The target is the gamma subunit of glutaconyl-CoA decarboxylase from Clostridia.

Target sequence: MKKYKITVNGKTYEVEVEEIGAQNFIPTQTANAPTSPEVTQQPKPQPQPKQKNSGTVGKQKITSPMPGTIMSINKKPGGKIQKGDVIMILEAMKMENEIIAPEDGVITSIDTSEGASVNTGDILATFE

Starting minibinder sequence: SYLMRRFYYLIERAKEYLRAGEFDKYEAVEDEAAGVIKAIAEDIARRNYSSPGERRAAKKAVAFELMTIYFGYIHPDLRAAEERRRQ

A model of the two together, with the target as the first chain:
Amino acid sequence: MKKYKITVNGKTYEVEVEEIGAQNFIPTQTANAPTSPEVTQQPKPQPQPKQKNSGTVGKQKITSPMPGTIMSINKKPGGKIQKGDVIMILEAMKMENEIIAPEDGVITSIDTSEGASVNTGDILATFE
Amino acid sequence: SYLMRRFYYLIERAKEYLRAGEFDKYEAVEDEAAGVIKAIAEDIARRNYSSPGERRAAKKAVAFELMTIYFGYIHPDLRAAEERRRQ
């Protein structure tokens, strides 16, 4: 039995999850070793000293947490943001999901467009 | 609970269909998972808030987290399946 903590607006909820039956196939070796297709975000330090000045100007990146379609973009480059501001709306699983600013700052780029399809990990915007 | 068990069951089915290249079946699983996610989010919101505005906000936030969990589990298989379709 697994318990998940879900934090919403500073409140944490405990969601109790029960794994049923024999569906505990989690990494039964079958799959993961060779297909370890770079599970998101394990790339430790892959220093890319060649691109000091191109493509990584923003201090922080806002990435898509899931595949979906960008429904609206509420901020523009140069726009100020506060933690919690809605930067854009992503449709996934037929639900509108707010992509929010993780910290105060200023948008440096918008790297997608309304109507665009995005995948997990795609950069949507940068800010500093 | 039954909905959370169904949620994890659907994750495993999604992985199986993606590995098998059964994209139509995978899409059906994703549709059912969306319904299960909404039901879980509604239940959590109802149990923890009485204001309609707070319930709507909580439902959205919980659904977002559950979708993130769903796609986090299937991400390697989804990526691999998409690459196979291009090749």
């Amino acid at each position: 039995m697994k318990k998940y903590k879900i934090t919403v607006n500073g409140k944490t909820y405990e969601v109790e999850v029960e794994e049923i039956g024999a569906q505990n196939f989690i990494p039964t070796q079958t799959a993961n070793a060779p297909t370890s297709p770079e599970v998101t975000q394990q790339p430790k330090p892959q220093p890319q000293p060649k691109q000091k000045n191109s493509g990584t100007v923003g201090k922080q990146k806002i990435t898509s947490p899931m595949p979906g379609t960008i429904m609206s973009i509420n901020k523009k480059p140069g726009g100020k943001i506060q933690k919690g501001d809605v930067i854009m709306i992503l449709e996934a699983m037929k639900m509108e999901n707010e992509i929010i600013a993780p910290e105060d700052g200023v948008i440096t780029s918008i790297d997608t467009s309304e109507g665009a399809s995005v995948n997990t990990g795609d950069i949507l915007a940068t800010f500093e | 609970s039954y909905l959370m068990r169904r949620f994890y069951y659907l994750i495993e089915r999604a992985k199986e269909y993606l590995r098998a290249g059964e994209f139509d079946k995978y899409e059906a699983v994703e549709d059912e998972a969306a319904g299960v996610i909404k039901a879980i989010a509604e239940d959590i919101a109802r149990r923890n808030y009485s204001s309609p505005g707070e319930r709507r906000a909580a439902k959205k936030a919980v659904a977002f987290e559950l979708m993130t969990i769903y796609f986090g589990y299937i991400h390697p298989d989804l990526r691999a399946a998409e690459e196979r379709r291009r090749q």

All structures and binding effects described here, however plausible, are computed rather than measured.

Binding with the binder replacement Met67→Gly is predicted to worsen. In helix 3, Met67 lies against target Met66, Ala92, Met93, Met95 and Asn97, whereas glycine only grazes Met66 and Met93. Removing the side chain probably leaves this methionine-rich patch poorly covered. The starting design is retained.

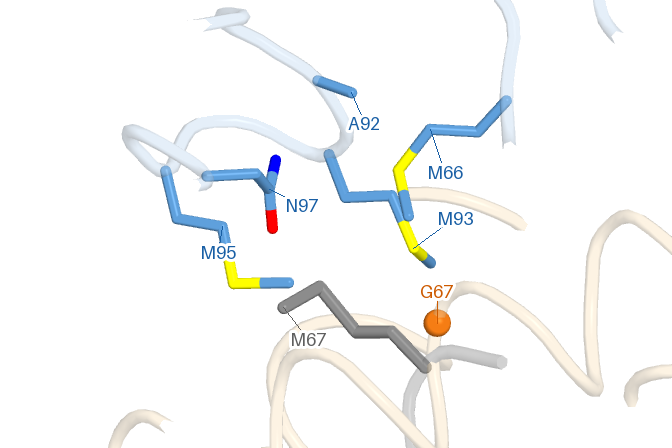
Met67→Gly beside target Met66, Ala92, Met93, Met95 and Asn97, with the old side chain gray, the new residue orange and target residues blue. Dashes in these pictures mark polar contacts in a single prediction; a bond that most other predictions lack is treated as absent in the text.

The Asp24→Glu/Lys38→Arg/Met67→Gln/Thr68→Val variant shows improved predicted binding. Gln67 still contacts the three target methionines and adds a hydrogen bond to target Asn97, while the nonpolar Val68 rests more fully on target Pro65. Arg38 preserves contact with target Met95, and position 24 has no steady partner. The helix 3 changes may explain the gain, but neither is tested alone. All four replacements are carried forward.

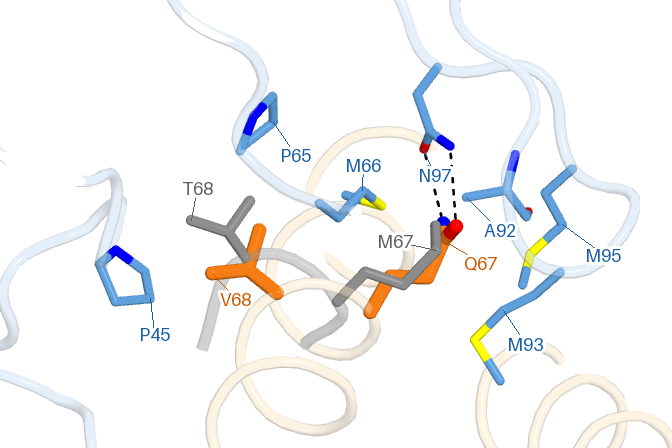
Met67→Gln/Thr68→Val with target Pro65, Met66, Met93, Met95 and Asn97.

For Ile44→Thr/Ile69→Pro, predicted affinity falls far below that of the best design so far. Thr44 loses the isoleucine's contacts with target Tyr13 and Val15, Pro69 only brushes target Ile6, and the binder shifts. Lost hydrophobic contact and a proline within helix 3 could both contribute. Neither is kept.

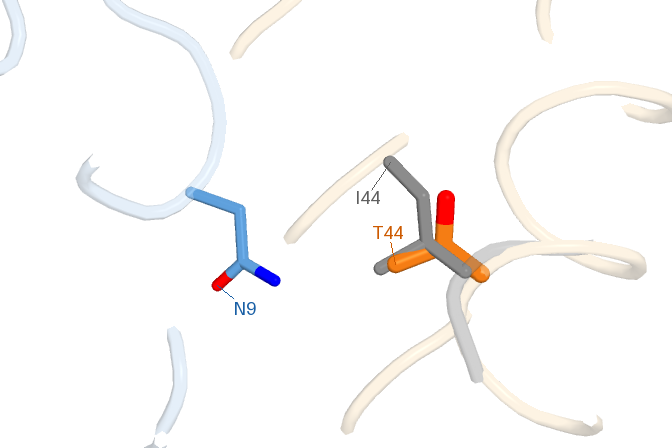
Ile44→Thr with target Asn9, the old binder superimposed on the new pose.

Binding with His75→Glu is predicted to improve. The histidine scarcely reaches target Thr120, whereas glutamate settles against it, and binder Tyr49 gains contact with target Lys11. A flexible carboxylate-bearing side chain may suit the polar threonine better than a ring does. This becomes the best design so far.

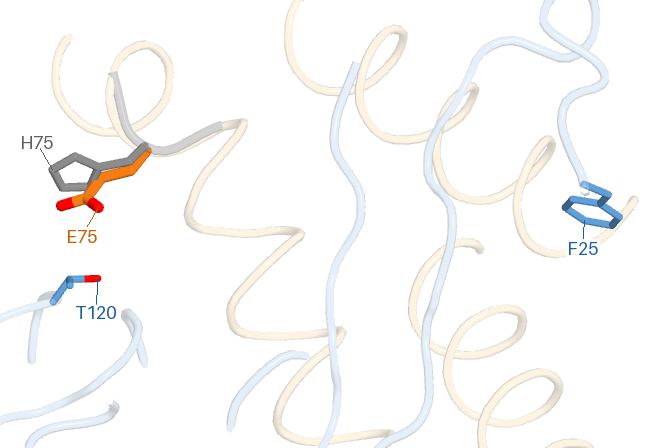
His75→Glu with target Phe25 and Thr120.

The Ala33→Tyr variant shows greatly reduced binding in the prediction and is discarded. In helix 2, alanine only skims target Met93; tyrosine presses against it, and the binder moves. The ring probably needs more room than this site offers, so added contact need not be favorable.

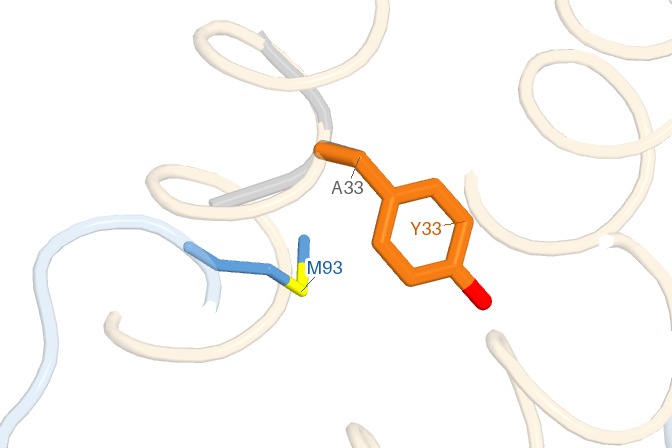
Ala33→Tyr with target Met93, the old binder superimposed on the new pose.

The next design carries Met4→His/Ala33→Leu/Arg38→Trp/Asn48→Met, and its computed affinity is lower. Each position keeps its target partners: Val15 and Val17 for His4, marginally Met93 for Leu33, Met95 for Trp38 and Tyr13 for Met48. However, the pose changes and binder Tyr49 loses target Lys11 and Tyr13. The contacts single out no replacement, and all four are dropped.

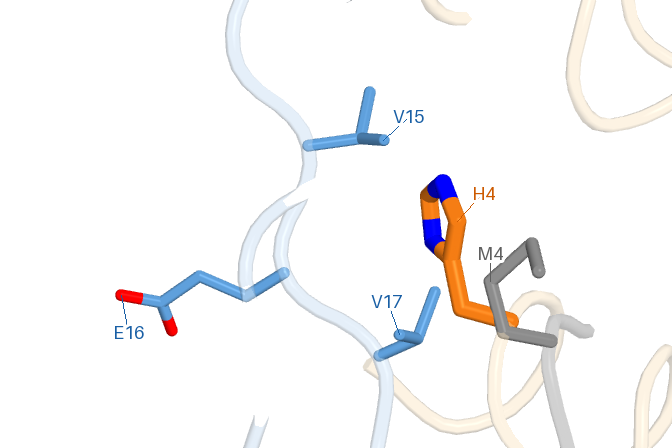
Met4→His with target Val15, Glu16 and Val17.

Binding with Val68→Leu is expected to hold about level. In the best design so far, Val68 only lightly meets target Pro65 and Met66. The longer leucine engages both, while binder Tyr49 loses target Lys11. The site seems to accept either aliphatic side chain, and valine stays.

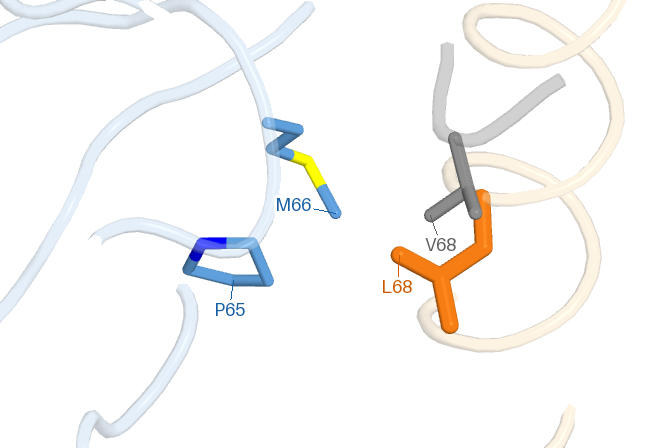
Val68→Leu with target Pro65 and Met66.

The Glu65→Pro variant shows reduced predicted binding and is set aside. The glutamate's contact with target Ile6 becomes marginal with proline, and the salt bridge from binder Lys60 to target Glu98 disappears. Proline lacks a backbone amide hydrogen and may distort helix 3.

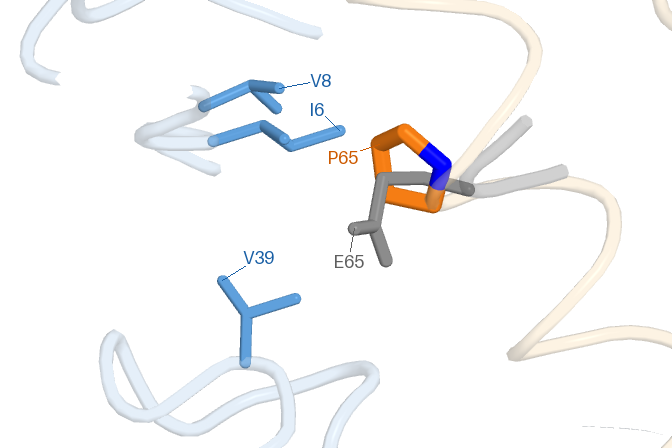
Glu65→Pro with target Ile6, Val8 and Val39.

For Ala34→Tyr, modelled affinity drops sharply. Alanine sits against target Met93, but tyrosine meets target Met95 instead, with the binder displaced. As at neighboring position 33, a large ring probably prevents helix 2 from seating closely. Ala34 is retained.

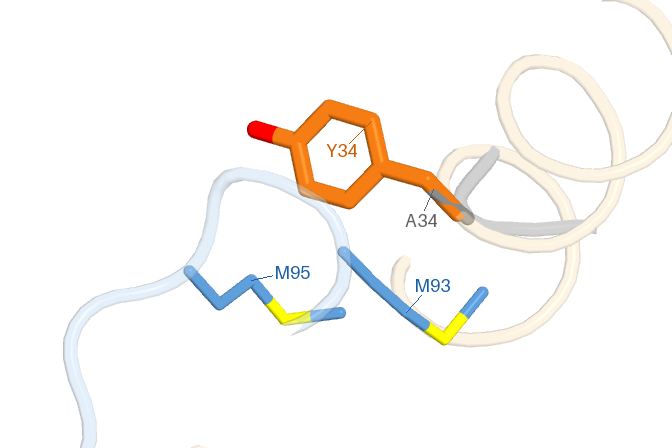
Ala34→Tyr with target Met93 and Met95, the old binder superimposed on the new pose.

Binding with Ala61→Gly/Gln67→Glu is predicted to weaken. Gly61 gives up most of the alanine's contact with target Val8. Glu67 keeps the glutamine's contacts with target Met66, Met93 and Met95 and its hydrogen bond to target Asn97. The cost could come from placing a charge among methionines, from losing a helix-favoring methyl group, or from both. Neither replacement is adopted.

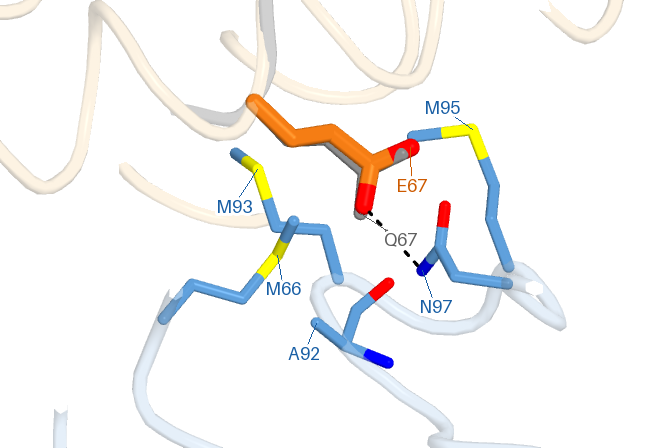
Gln67→Glu with target Met66, Ala92, Met93, Met95 and Asn97.

The Met4→Arg/Tyr70→Trp variant shows stronger computed binding. In helix 1, position 4 exchanges target Val15 and Val17 for target Tyr4, while Trp70 presents a larger ring to the tyrosine's former partner, target Met93. The binder repositions, and its Glu75 gains contact with target Pro67 and a hydrogen bond to the target Thr120 backbone. Binder Arg79 also reaches target Asn119. These indirect gains may underlie the improvement, although the two replacements cannot be credited separately. Both are carried forward.

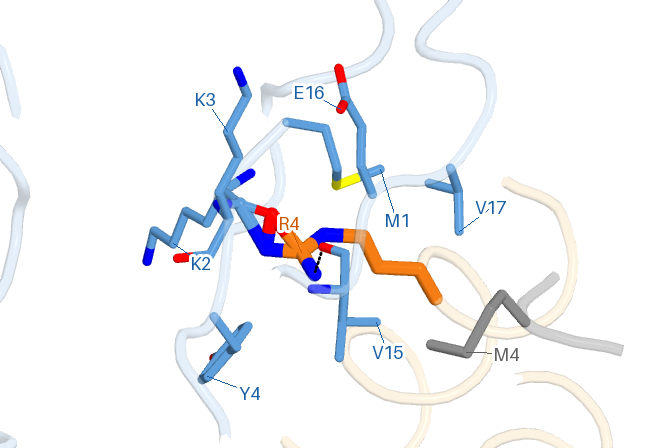
Met4→Arg with target Tyr4, Val15, Val17 and their neighbors.

With Arg4→Met/Glu12→Tyr/Lys60→His/Tyr73→Leu, predicted affinity declines. Met4 leaves target Tyr4 for Val15, Glu16 and Val17, and His60 loses the salt bridge to target Glu98. Positions 12 and 73 lack steady partners before and after. In the altered pose, the binder also loses the Glu75 bond to the target backbone and the Arg79 contact with target Asn119. Any of these losses could matter, and the design is discarded.

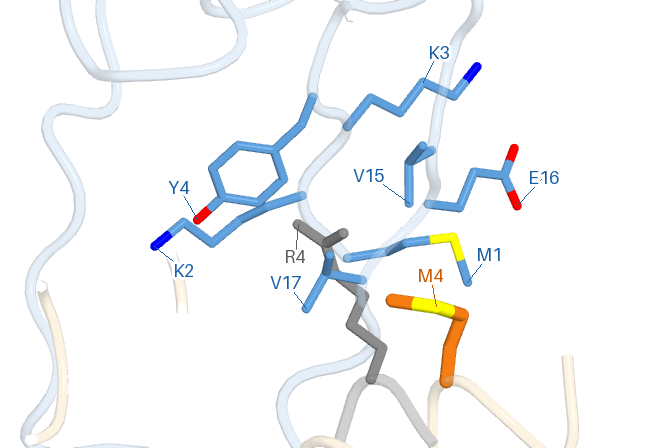
Arg4→Met with target Tyr4, Val15, Glu16 and Val17.

Binding with Glu30→Asp/Leu66→Phe is expected to worsen. The shorter Asp30 retains little of the contact with target Met93, and Phe66 loses the leucine's hold on target Ile6. The binder shifts, bringing its Phe71 against target Ala92. Insufficient reach at position 30 or an unsuitable shape at 66 may be responsible, and neither replacement is kept.

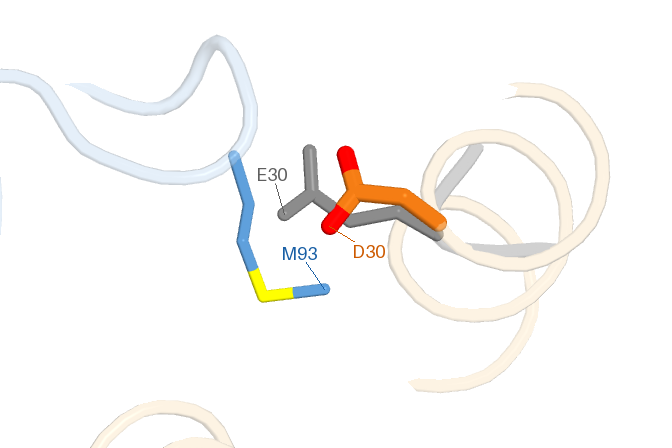
Glu30→Asp with target Met93, the old binder superimposed on the new pose.

The Arg4→Met/Tyr73→Arg variant shows reduced modelled binding. Met4 again trades target Tyr4 for Val15 and Val17, while position 73, previously unengaged, just reaches target Tyr4. The pose changes, adding contacts from binder Tyr8 and Phe71 to target Val17 and Ala92, respectively. Binder Glu75 loses its bond to the target Thr120 backbone, which may outweigh those gains. The best design so far stands.

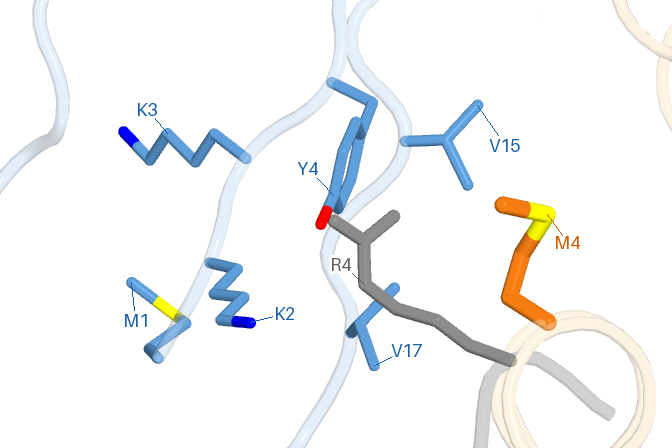
Arg4→Met with target Tyr4, Val15 and Val17.

For Arg4→Met/Ala33→Ile/Trp70→Tyr/Glu75→Gly, predicted affinity is much lower. Met4 moves from target Tyr4 to Val15, Ile33 bears more heavily on target Met93, and Tyr70 stays against that methionine. Gly75 loses target Pro67 and the hydrogen bonding to target Thr120, and in the shifted pose binder Arg79 leaves target Asn119. Losing the glutamate and crowding position 33 are plausible causes, though neither is isolated here. The design is dropped.

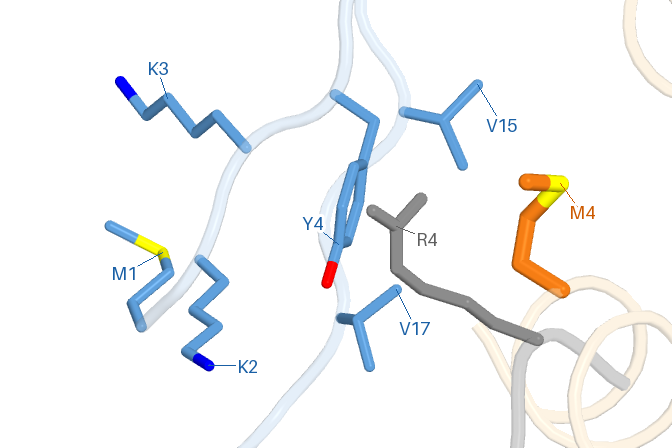
Arg4→Met with target Met1 to Tyr4, Val15 and Val17.

Binding with Arg4→Lys/Glu65→Arg is predicted to stay about the same. Lys4 loses the contact with target Tyr4, Arg65 lies against target Ile6 as glutamate does, and the pose shifts. The tolerated charge reversal suggests that position 65 contributes mainly through its aliphatic stem. The pair is not carried forward.

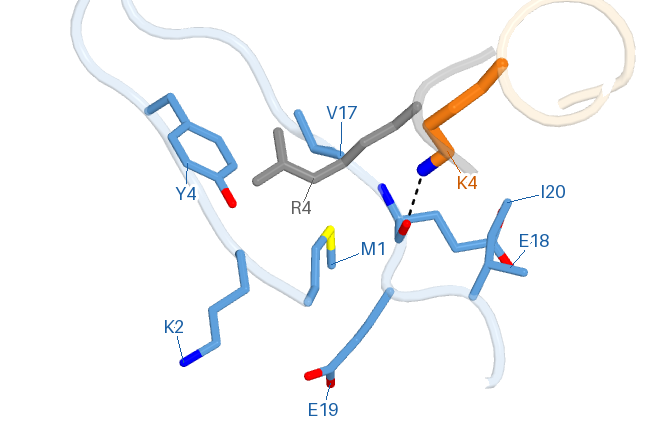
Arg4→Lys with target Tyr4 and Val17 to Ile20.

The best design overall carries Met4→Arg/Asp24→Glu/Lys38→Arg/Met67→Gln/Thr68→Val/Tyr70→Trp/His75→Glu. It is predicted to bind far better than the starting design, with a confidently modelled interface.

Final sequence: SYLRRRFYYLIERAKEYLRAGEFEKYEAVEDEAAGVIRAIAEDIARRNYSSPGERRAAKKAVAFELQVIWFGYIEPDLRAAEERRRQ

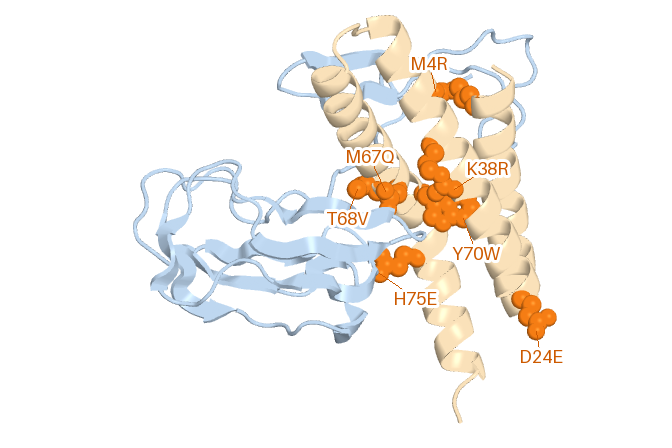
The final complex, with the target pale blue, the binder pale orange and side chains that differ from the start as orange spheres.

The predictions favor a binder that covers target Met66, Met93 and Met95 with largely nonpolar surface. Binder Ile37 and the aromatic Phe64, Trp70 and Phe71 supply much of it, flanked by the long Glu30 and Arg38. Position 67 appears to suit a neutral side chain such as glutamine, which spans the methionines and hydrogen-bonds to target Asn97. Alanine is favored at positions 33 and 34 beside target Met93, and valine or leucine serves at 68.

Along the target strand bearing Ile6 and Val8, the favored binder has Ala61, Leu66 and a long side chain, apparently of either charge, at 65. Its polar contacts include Glu75 and Arg79 to target Thr120, Lys60 to target Glu98 and Asp31 to target Lys94, of which only Glu75 is supported by a single replacement. Arg4 is favored together with Trp70, although its contact with target Tyr4 seems dispensable. The predictions disfavor large rings at 33 or 34, proline within helix 3 and glycine at 67. Less certainly, because those replacements come in combinations, they also disfavor a negative charge at 67 and smaller side chains at 30, 44, 61 or 75.